A helical minibinder against a Streptomyces excisionase family protein

The site on this excisionase family DNA binding protein from Streptomyces posed a mixed chemical problem. Arginines projected from its helices, strands and loops, and among them lay a small nonpolar patch formed by a phenylalanine, a proline and an alanine. A binder had to accommodate long, flexible, positively charged side chains while fitting against the firmer surface between them. All structures and binding outcomes described here came from computational prediction, and none was measured.

Target sequence: MTDPTPELWTRDDIATHLGIAPGSVRRWISRHQVPRVDFVEVAGRPMARYRAADVRTAAASAPGRGARTDRPRA

Starting binder, 89 residues: SEKEKKRFKKFIKKYIKEIKEYLKKLEDAINKGDKKEARKYVDELEDMFDDLEVALEIKGASEDDLDEEIKEDIEEIKKRFKELKKALQ

Co-folded model of the target and the binder:
Amino acid sequence: MTDPTPELWTRDDIATHLGIAPGSVRRWISRHQVPRVDFVEVAGRPMARYRAADVRTAAASAPGRGARTDRPRA
Amino acid sequence: SEKEKKRFKKFIKKYIKEIKEYLKKLEDAINKGDKKEARKYVDELEDMFDDLEVALEIKGASEDDLDEEIKEDIEEIKKRFKELKKALQ
């Protein structure tokens, strides 16, 4: 049983949620300007964490993902 | 605390050593002409440097006196990575 909805996500969590390669997450984060919150030490490396809510919001409104239907036509 | 500051500094020094190891792997891949392997290390290093910047922003901003050695090492590895990325383009 997992904790209640995690508040903070690492790149690996984000990759899993978005269904993209982990190597693509950095560019995705930069493109969508998702702010960094803190970091944790994972296997000797500092791993940035992001708010899950911010990731979900960015993914729902992202120009390269989500329900895109000719919005740029204007 | 002083203990947390010392632990963070030690952690960052060790992480910088790991980045230096990956920079050598990238350099070796470039020298071998193995562009696919080199691109793999570039992608890994991009993540490692981004993570370094996050750690420094969160902890380093509250610590004016990061060792000059650490600051110099960070500048050196950033410069080296930029050079190697340019050589790969």

The starting binder met the target with two helices. On the first, Phe11 and Tyr15 lay against the target's strand region around Arg45 and Pro46, while Glu18 and Tyr22 made polar contacts with that arginine. The second helix presented acidic side chains to target Arg11, Arg26, Arg36 and Arg45, and its Val54, Ala55, Ile58 and Lys59 covered the surface around target Phe39 and Ala48. This sequence was the initial working design, the best so far against which each mutant was compared.

Replacing binder Glu46 with Asp left performance in silico essentially unchanged. The glutamate had rested against target Arg26, and the shorter aspartate kept that contact while adding a salt bridge. The new ion pair brought no evident benefit, so Glu46 stayed.

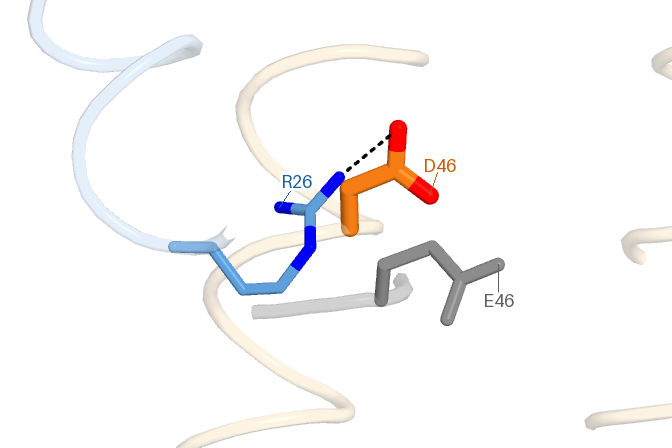
Binder Glu46 to Asp beside target Arg26, with the old side chain in gray, the new one in orange and target residues in blue. Throughout, dashed lines are the polar contacts of just the one model drawn; the discussion ignores those that don't recur across predictions.

The mutant with binder Glu57 changed to Leu performed on a par with the working design in silico. A salt bridge to target Arg36 gave way to a glancing contact from the leucine. That bridge therefore appeared dispensable, perhaps because water competes well for exposed charges. The replacement was not adopted.

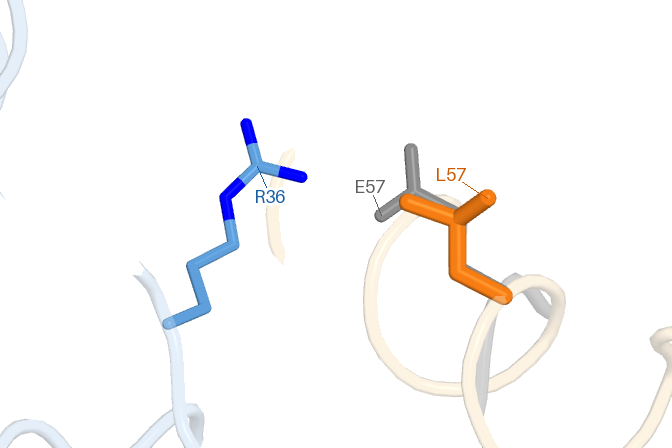
Binder Glu57 to Leu, shown with target Arg36.

With binder Met48 changed to Arg, the mutant underperformed in silico. The methionine had only grazed target Arg45, yet the mutant could not be placed on the target with confidence. A plausible cause was repulsion from a new positive charge next to that arginine, and Met48 was retained.

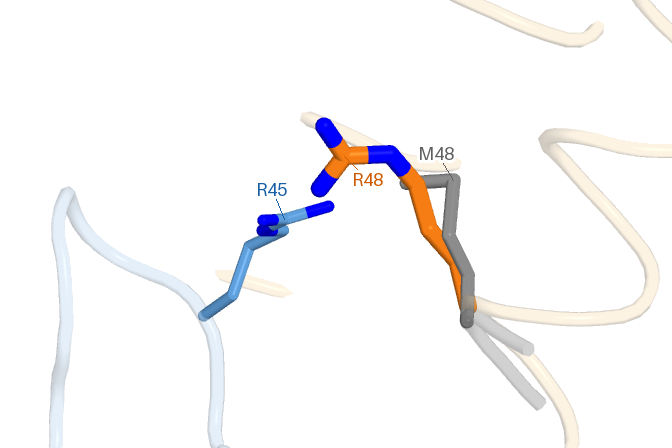
Binder Met48 to Arg, shown with target Arg45.

Binder Asp51 to Ile underperformed in silico by a wide margin. The aspartate had formed a salt bridge with target Arg11 and leaned on target Pro46, whereas the mutant had no reliable binding geometry. Isoleucine offers neither a charge nor a hydrogen bond acceptor in its side chain, so it probably left polar target groups without a partner.

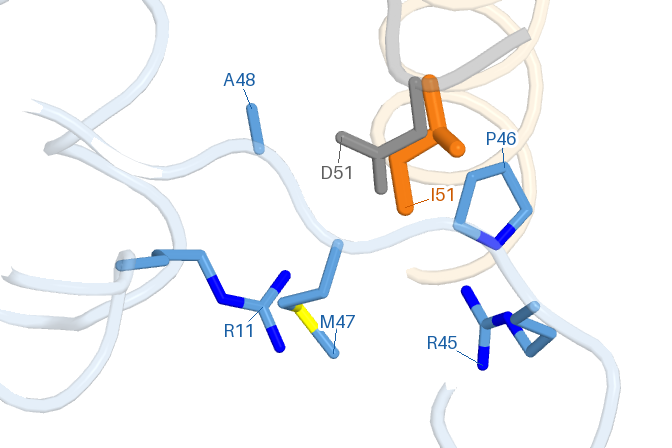
Binder Asp51 to Ile among target Arg11, Arg45, Pro46, Met47 and Ala48.

Changing binder Ile58 to Thr gave a mutant that greatly outperformed the working design in silico. Both side chains lay against target Asp38 and Phe39, and the new contacts appeared elsewhere. Binder Phe11 now reached target Phe39, while binder Asp51 met target Met47 and formed a hydrogen bond to the backbone of target Ala48. Threonine is branched like isoleucine but smaller and more polar, which may have suited the neighboring aspartate and let the helices settle more closely. This mutant became the working design.

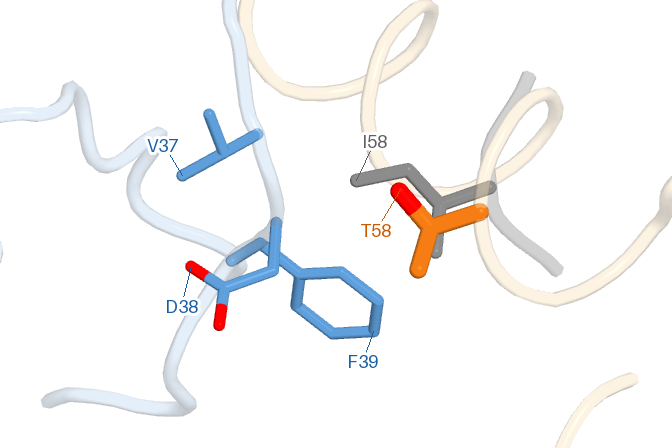
Binder Ile58 to Thr beside target Val37, Asp38 and Phe39.

A mutant combining binder Tyr15 to Phe with Lys59 to Trp underperformed in silico. The phenylalanine still covered target Arg45 and Pro46, but the tryptophan did not maintain the lysine's contact with target Phe39. Binder Tyr22 also lost its hydrogen bond to target Arg45. Either the missing hydroxyl or the bulky indole could have been responsible, and neither was kept.

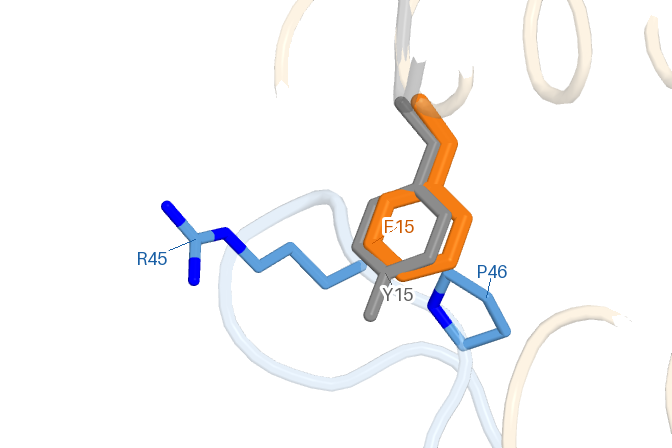
Binder Tyr15 to Phe, shown with target Arg45 and Pro46.

Together, binder Phe11 to Tyr and Asp43 to Asn underperformed severely in silico. The phenylalanine had nestled among target Phe39, Glu41, Gly44, Arg45 and Pro46, while the aspartate had only brushed target Arg26. No dependable arrangement was predicted for the mutant. The extensive packing at position 11 made an added hydroxyl a natural suspect, but the lost negative charge could also have mattered.

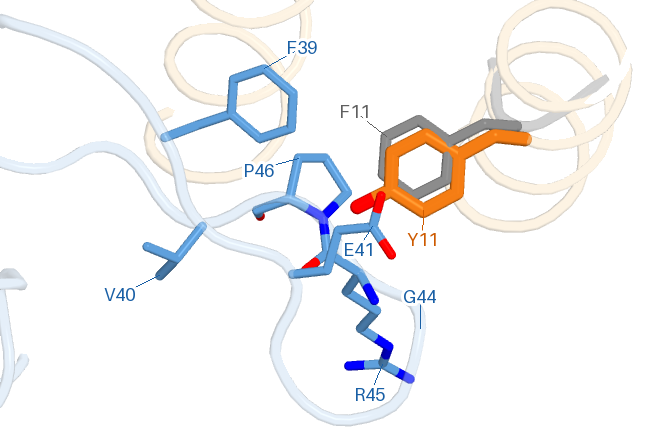
Binder Phe11 to Tyr, shown with target Phe39, Val40, Glu41, Gly44, Arg45 and Pro46.

The single replacement of binder Tyr15 with Leu heavily underperformed the working design in silico. The tyrosine had lain across target Arg45 and Pro46, and with leucine the binder's placement became uncertain. An aromatic ring offers a flat face to both arginine and proline, which a branched aliphatic side chain imitates poorly. Being hydrophobic was apparently not enough here.

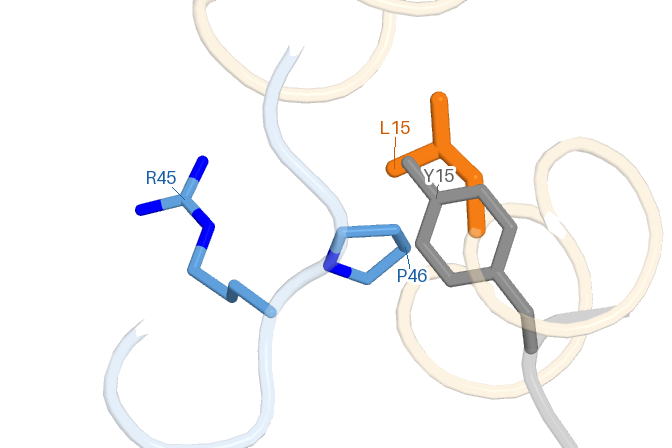
Binder Tyr15 to Leu next to target Arg45 and Pro46.

Binder Asp47 to Asn made no appreciable difference in silico. In the working design, the aspartate formed salt bridges with target Arg11 and Arg26. The neutral amide gave these up but stayed against Arg11 and hydrogen bonded to it, while binder Val54 lost contact with target Asp38. A polar group of similar size seemed sufficient, although the working design kept Asp47 at this point.

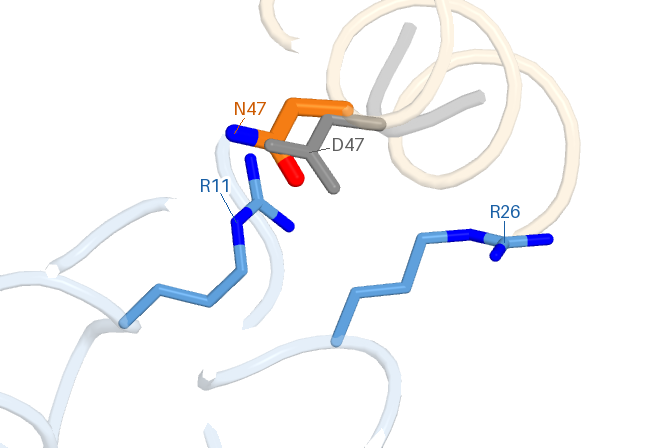
Binder Asp47 to Asn, shown with target Arg11 and Arg26.

When binder Tyr22 to Gln was paired with Met48 to Tyr, the mutant underperformed badly in silico. Tyr22 had hydrogen bonded to target Arg45, and Met48 had made marginal contact with the same residue. The mutant yielded no trustworthy model of the complex. Both replacements altered the surroundings of that arginine, so their effects could not be separated.

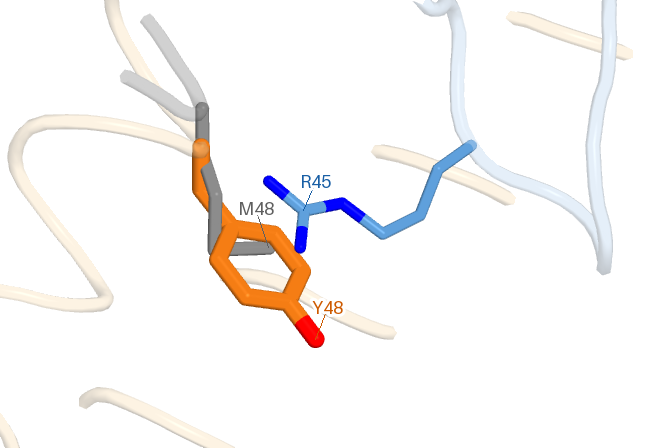
Binder Met48 to Tyr beside target Arg45.

Another mutant carried binder Tyr15 to Ser and Glu53 to Thr, and it greatly underperformed in silico. Where the tyrosine had covered target Arg45 and Pro46, serine only skimmed them and nearby Gly44. Threonine lost the glutamate's faint contact with target Arg36. Removal of the ring was the likelier cause, in keeping with the leucine result, though this mutant did not isolate it.

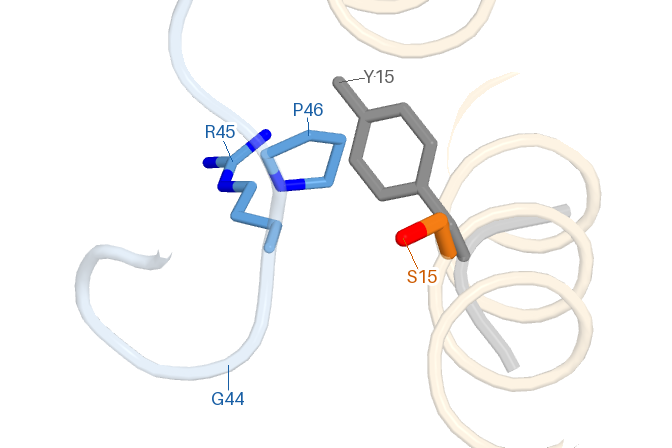
Binder Tyr15 to Ser, shown with target Gly44, Arg45 and Pro46.

Binder Glu46 to Asp, this time accompanied by Asp50 to Tyr, underperformed sharply in silico. Both original side chains had rested on target Arg26, and the mutant found no convincing position on the target. Since Asp46 alone had been harmless in the starting design, suspicion fell on the tyrosine, which replaced a small acid with a large neutral ring near target Arg26 and Arg36. An effect of the combination remained possible.

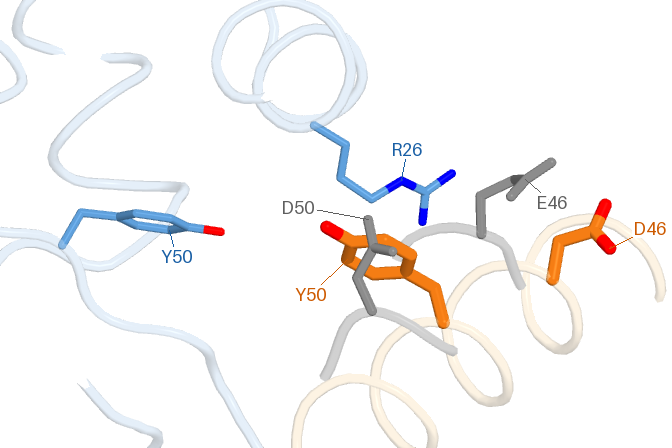
Binder Asp50 to Tyr and Glu46 to Asp, shown with the target's Arg26 and Tyr50.

Substituting Val for binder Phe11 produced a mutant that underperformed in silico by a large margin. The ring had spanned the surface from target Phe39 and Glu41 across to Gly44, Arg45 and Pro46, and without it the predicted docking was unreliable. Valine was probably too short to cover that surface. The working design kept its phenylalanine.

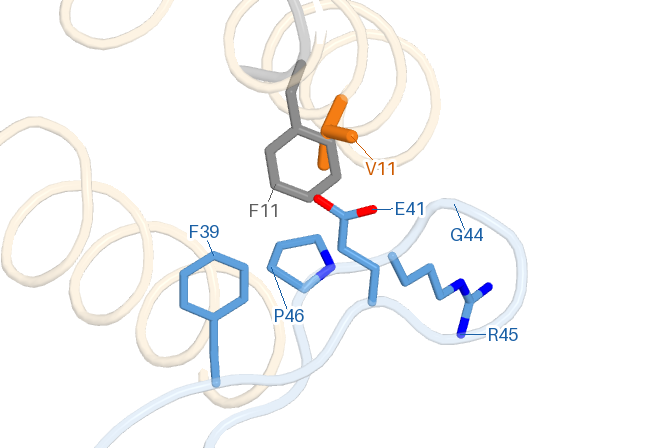
Binder Phe11 to Val among target Phe39, Glu41, Gly44, Arg45 and Pro46.

The combination of binder Asp47 to Asn and Glu57 to Lys strongly outperformed the working design in silico. Asn47 stayed against target Arg11 without the aspartate's salt bridges. Lys57 gave up the bridge to target Arg36 and made no lasting contact with the target, while binder Asp50 gained packing against that arginine.

Because Asn47 alone had changed little, the gain seemed to require the lysine, either by itself or together with the asparagine. Target Arg36 may have been freed to settle against Asp50, but Glu57 to Leu had removed the same bridge earlier without benefit, so the contacts did not fully explain the result. Both replacements joined Thr58 in the working design.

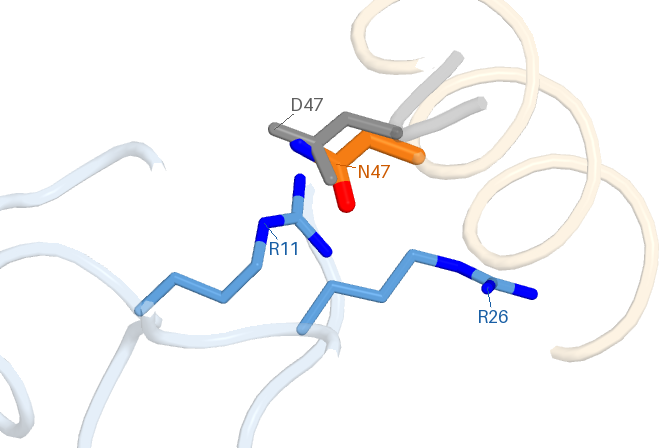
Binder Asp47 to Asn next to target Arg11 and Arg26.

Binder Phe11 to Met together with Ala55 to Phe underperformed drastically in silico. The original phenylalanine and alanine had both lain against target Phe39 and Pro46, and the mutant had no well-defined binding mode. Methionine may have been a poor substitute for a rigid ring, or the new phenylalanine may have crowded a space that fitted a methyl group. Neither replacement was carried forward.

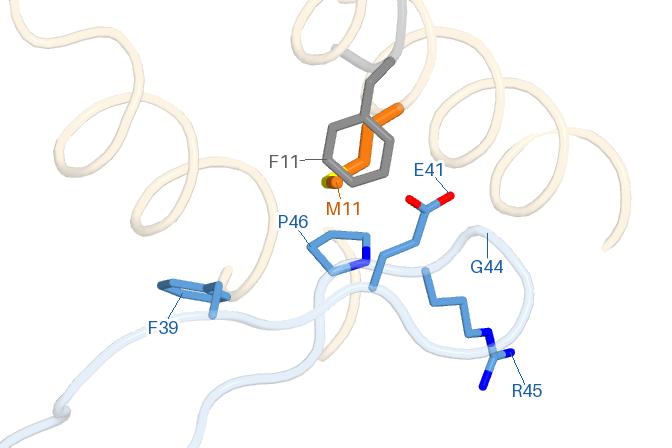
Binder Phe11 to Met, shown with target Phe39, Glu41, Gly44, Arg45 and Pro46.

With binder Met48 replaced by Phe, performance in silico was about level with the working design. The ring packed against target Arg45, which the methionine had scarcely reached, but the extra contact gave no advantage and Met48 stayed. This tolerance of an aromatic side chain suggested that the earlier arginine had been penalized for its charge more than its size. It also cast some suspicion on Gln22 in the mutant that had carried Tyr48.

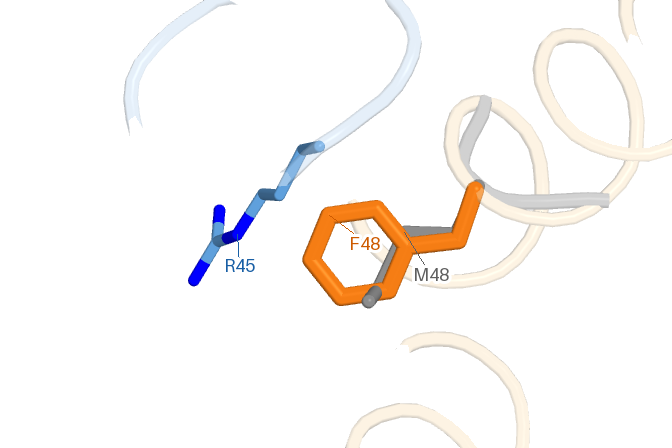
Binder Met48 to Phe beside target Arg45.

A mutant bearing binder Glu18 to Gln and Arg39 to Phe roughly matched the working design in silico. The glutamine remained against target Arg45 but could not preserve the salt bridge. Binder position 39 had no persistent contact with the target in either form. The charge on Glu18 thus seemed nonessential, unless the two effects had cancelled, and the working design was left as it was.

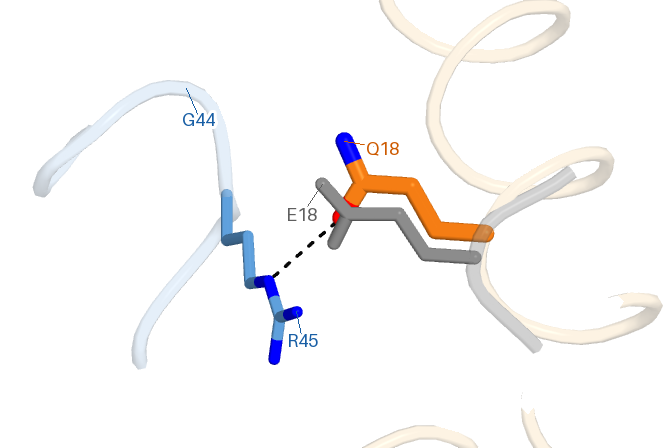
Binder Glu18 to Gln, shown with target Gly44 and Arg45.

On its own, binder Phe11 to Tyr underperformed in silico. The tyrosine kept the contacts with target Glu41, Gly44, Arg45 and Pro46 and added a hydrogen bond to the backbone of Arg45, but it lost contact with target Phe39. The hydroxyl may have shifted the ring away from that nonpolar partner at a cost the hydrogen bond did not repay. The setback was smaller than when Tyr11 had accompanied Asn43, although the working design had changed in between.

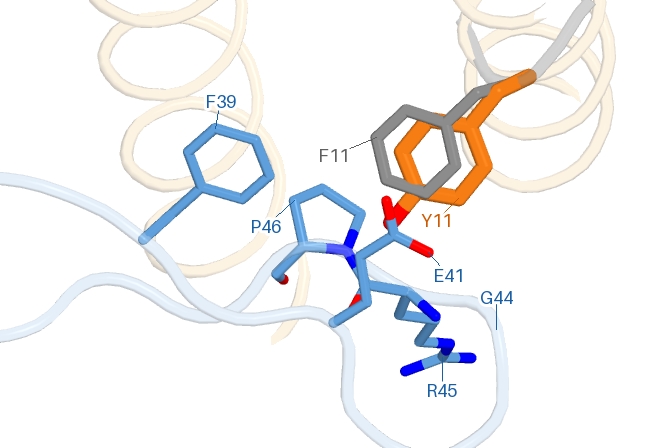
Binder Phe11 to Tyr among target Phe39, Glu41, Gly44, Arg45 and Pro46.

Pairing binder Glu46 to Asn with Glu53 to Ile neither outperformed nor underperformed the working design in silico. By this stage the glutamates formed salt bridges with target Arg26 and Arg36, respectively. Asn46 kept only its packing against Arg26, and Ile53 had no stable target contact. Binder Asp50, which bridged both arginines in the working design, may have made these outer charges redundant. The replacements were not kept.

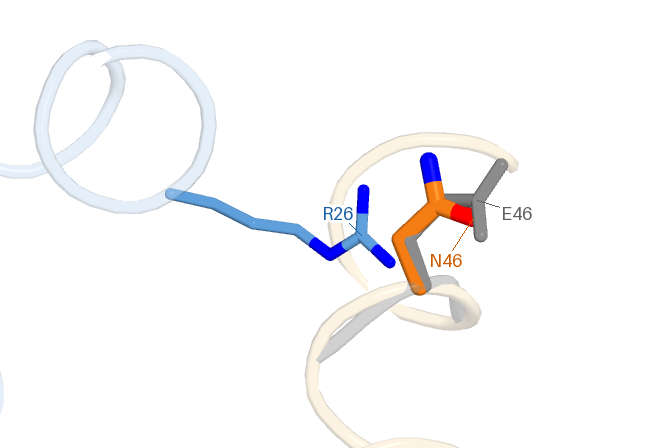
Binder Glu46 to Asn, shown with target Arg26.

The best design overall carried Asp47 to Asn, Glu57 to Lys and Ile58 to Thr. It far outperformed the starting binder in silico, and its interface was predicted with confidence.

Final binder sequence: SEKEKKRFKKFIKKYIKEIKEYLKKLEDAINKGDKKEARKYVDELENMFDDLEVALKTKGASEDDLDEEIKEDIEEIKKRFKELKKALQ

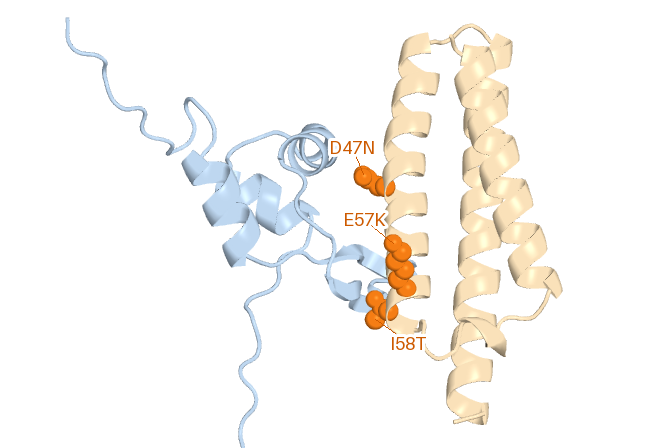
The final complex, with the target in pale blue, the binder in pale orange and the side chains that differ from the start as orange spheres.

The predictions favored two aromatic anchors on the binder's first helix. Position 11 did best as phenylalanine, reaching from target Phe39 to Pro46, and both tyrosine and valine were inferior. Position 15 did best as tyrosine over target Arg45 and Pro46, where leucine was strongly disfavored. On the second helix, the models preferred threonine to isoleucine at position 58, beside target Phe39. Binder Tyr22, Ala55 and Lys59 also looked worth preserving, though each was changed only alongside another residue.

Among the binder's acids, the predictions favored keeping Asp51, which engaged target Arg11 and the backbone of target Ala48, and probably Asp50, between target Arg26 and Arg36. Binder positions 18, 46, 47, 53 and 57 tolerated the loss of negative charge, and Asn47 with Lys57 was the preferred pairing. The changes to avoid were a positive charge at binder position 48, a hydrophobic replacement for Asp51 and the loss of either aromatic anchor. Overall, predicted binding depended more on well-fitted rings and centrally placed aspartates than on supplying as many salt bridges as possible.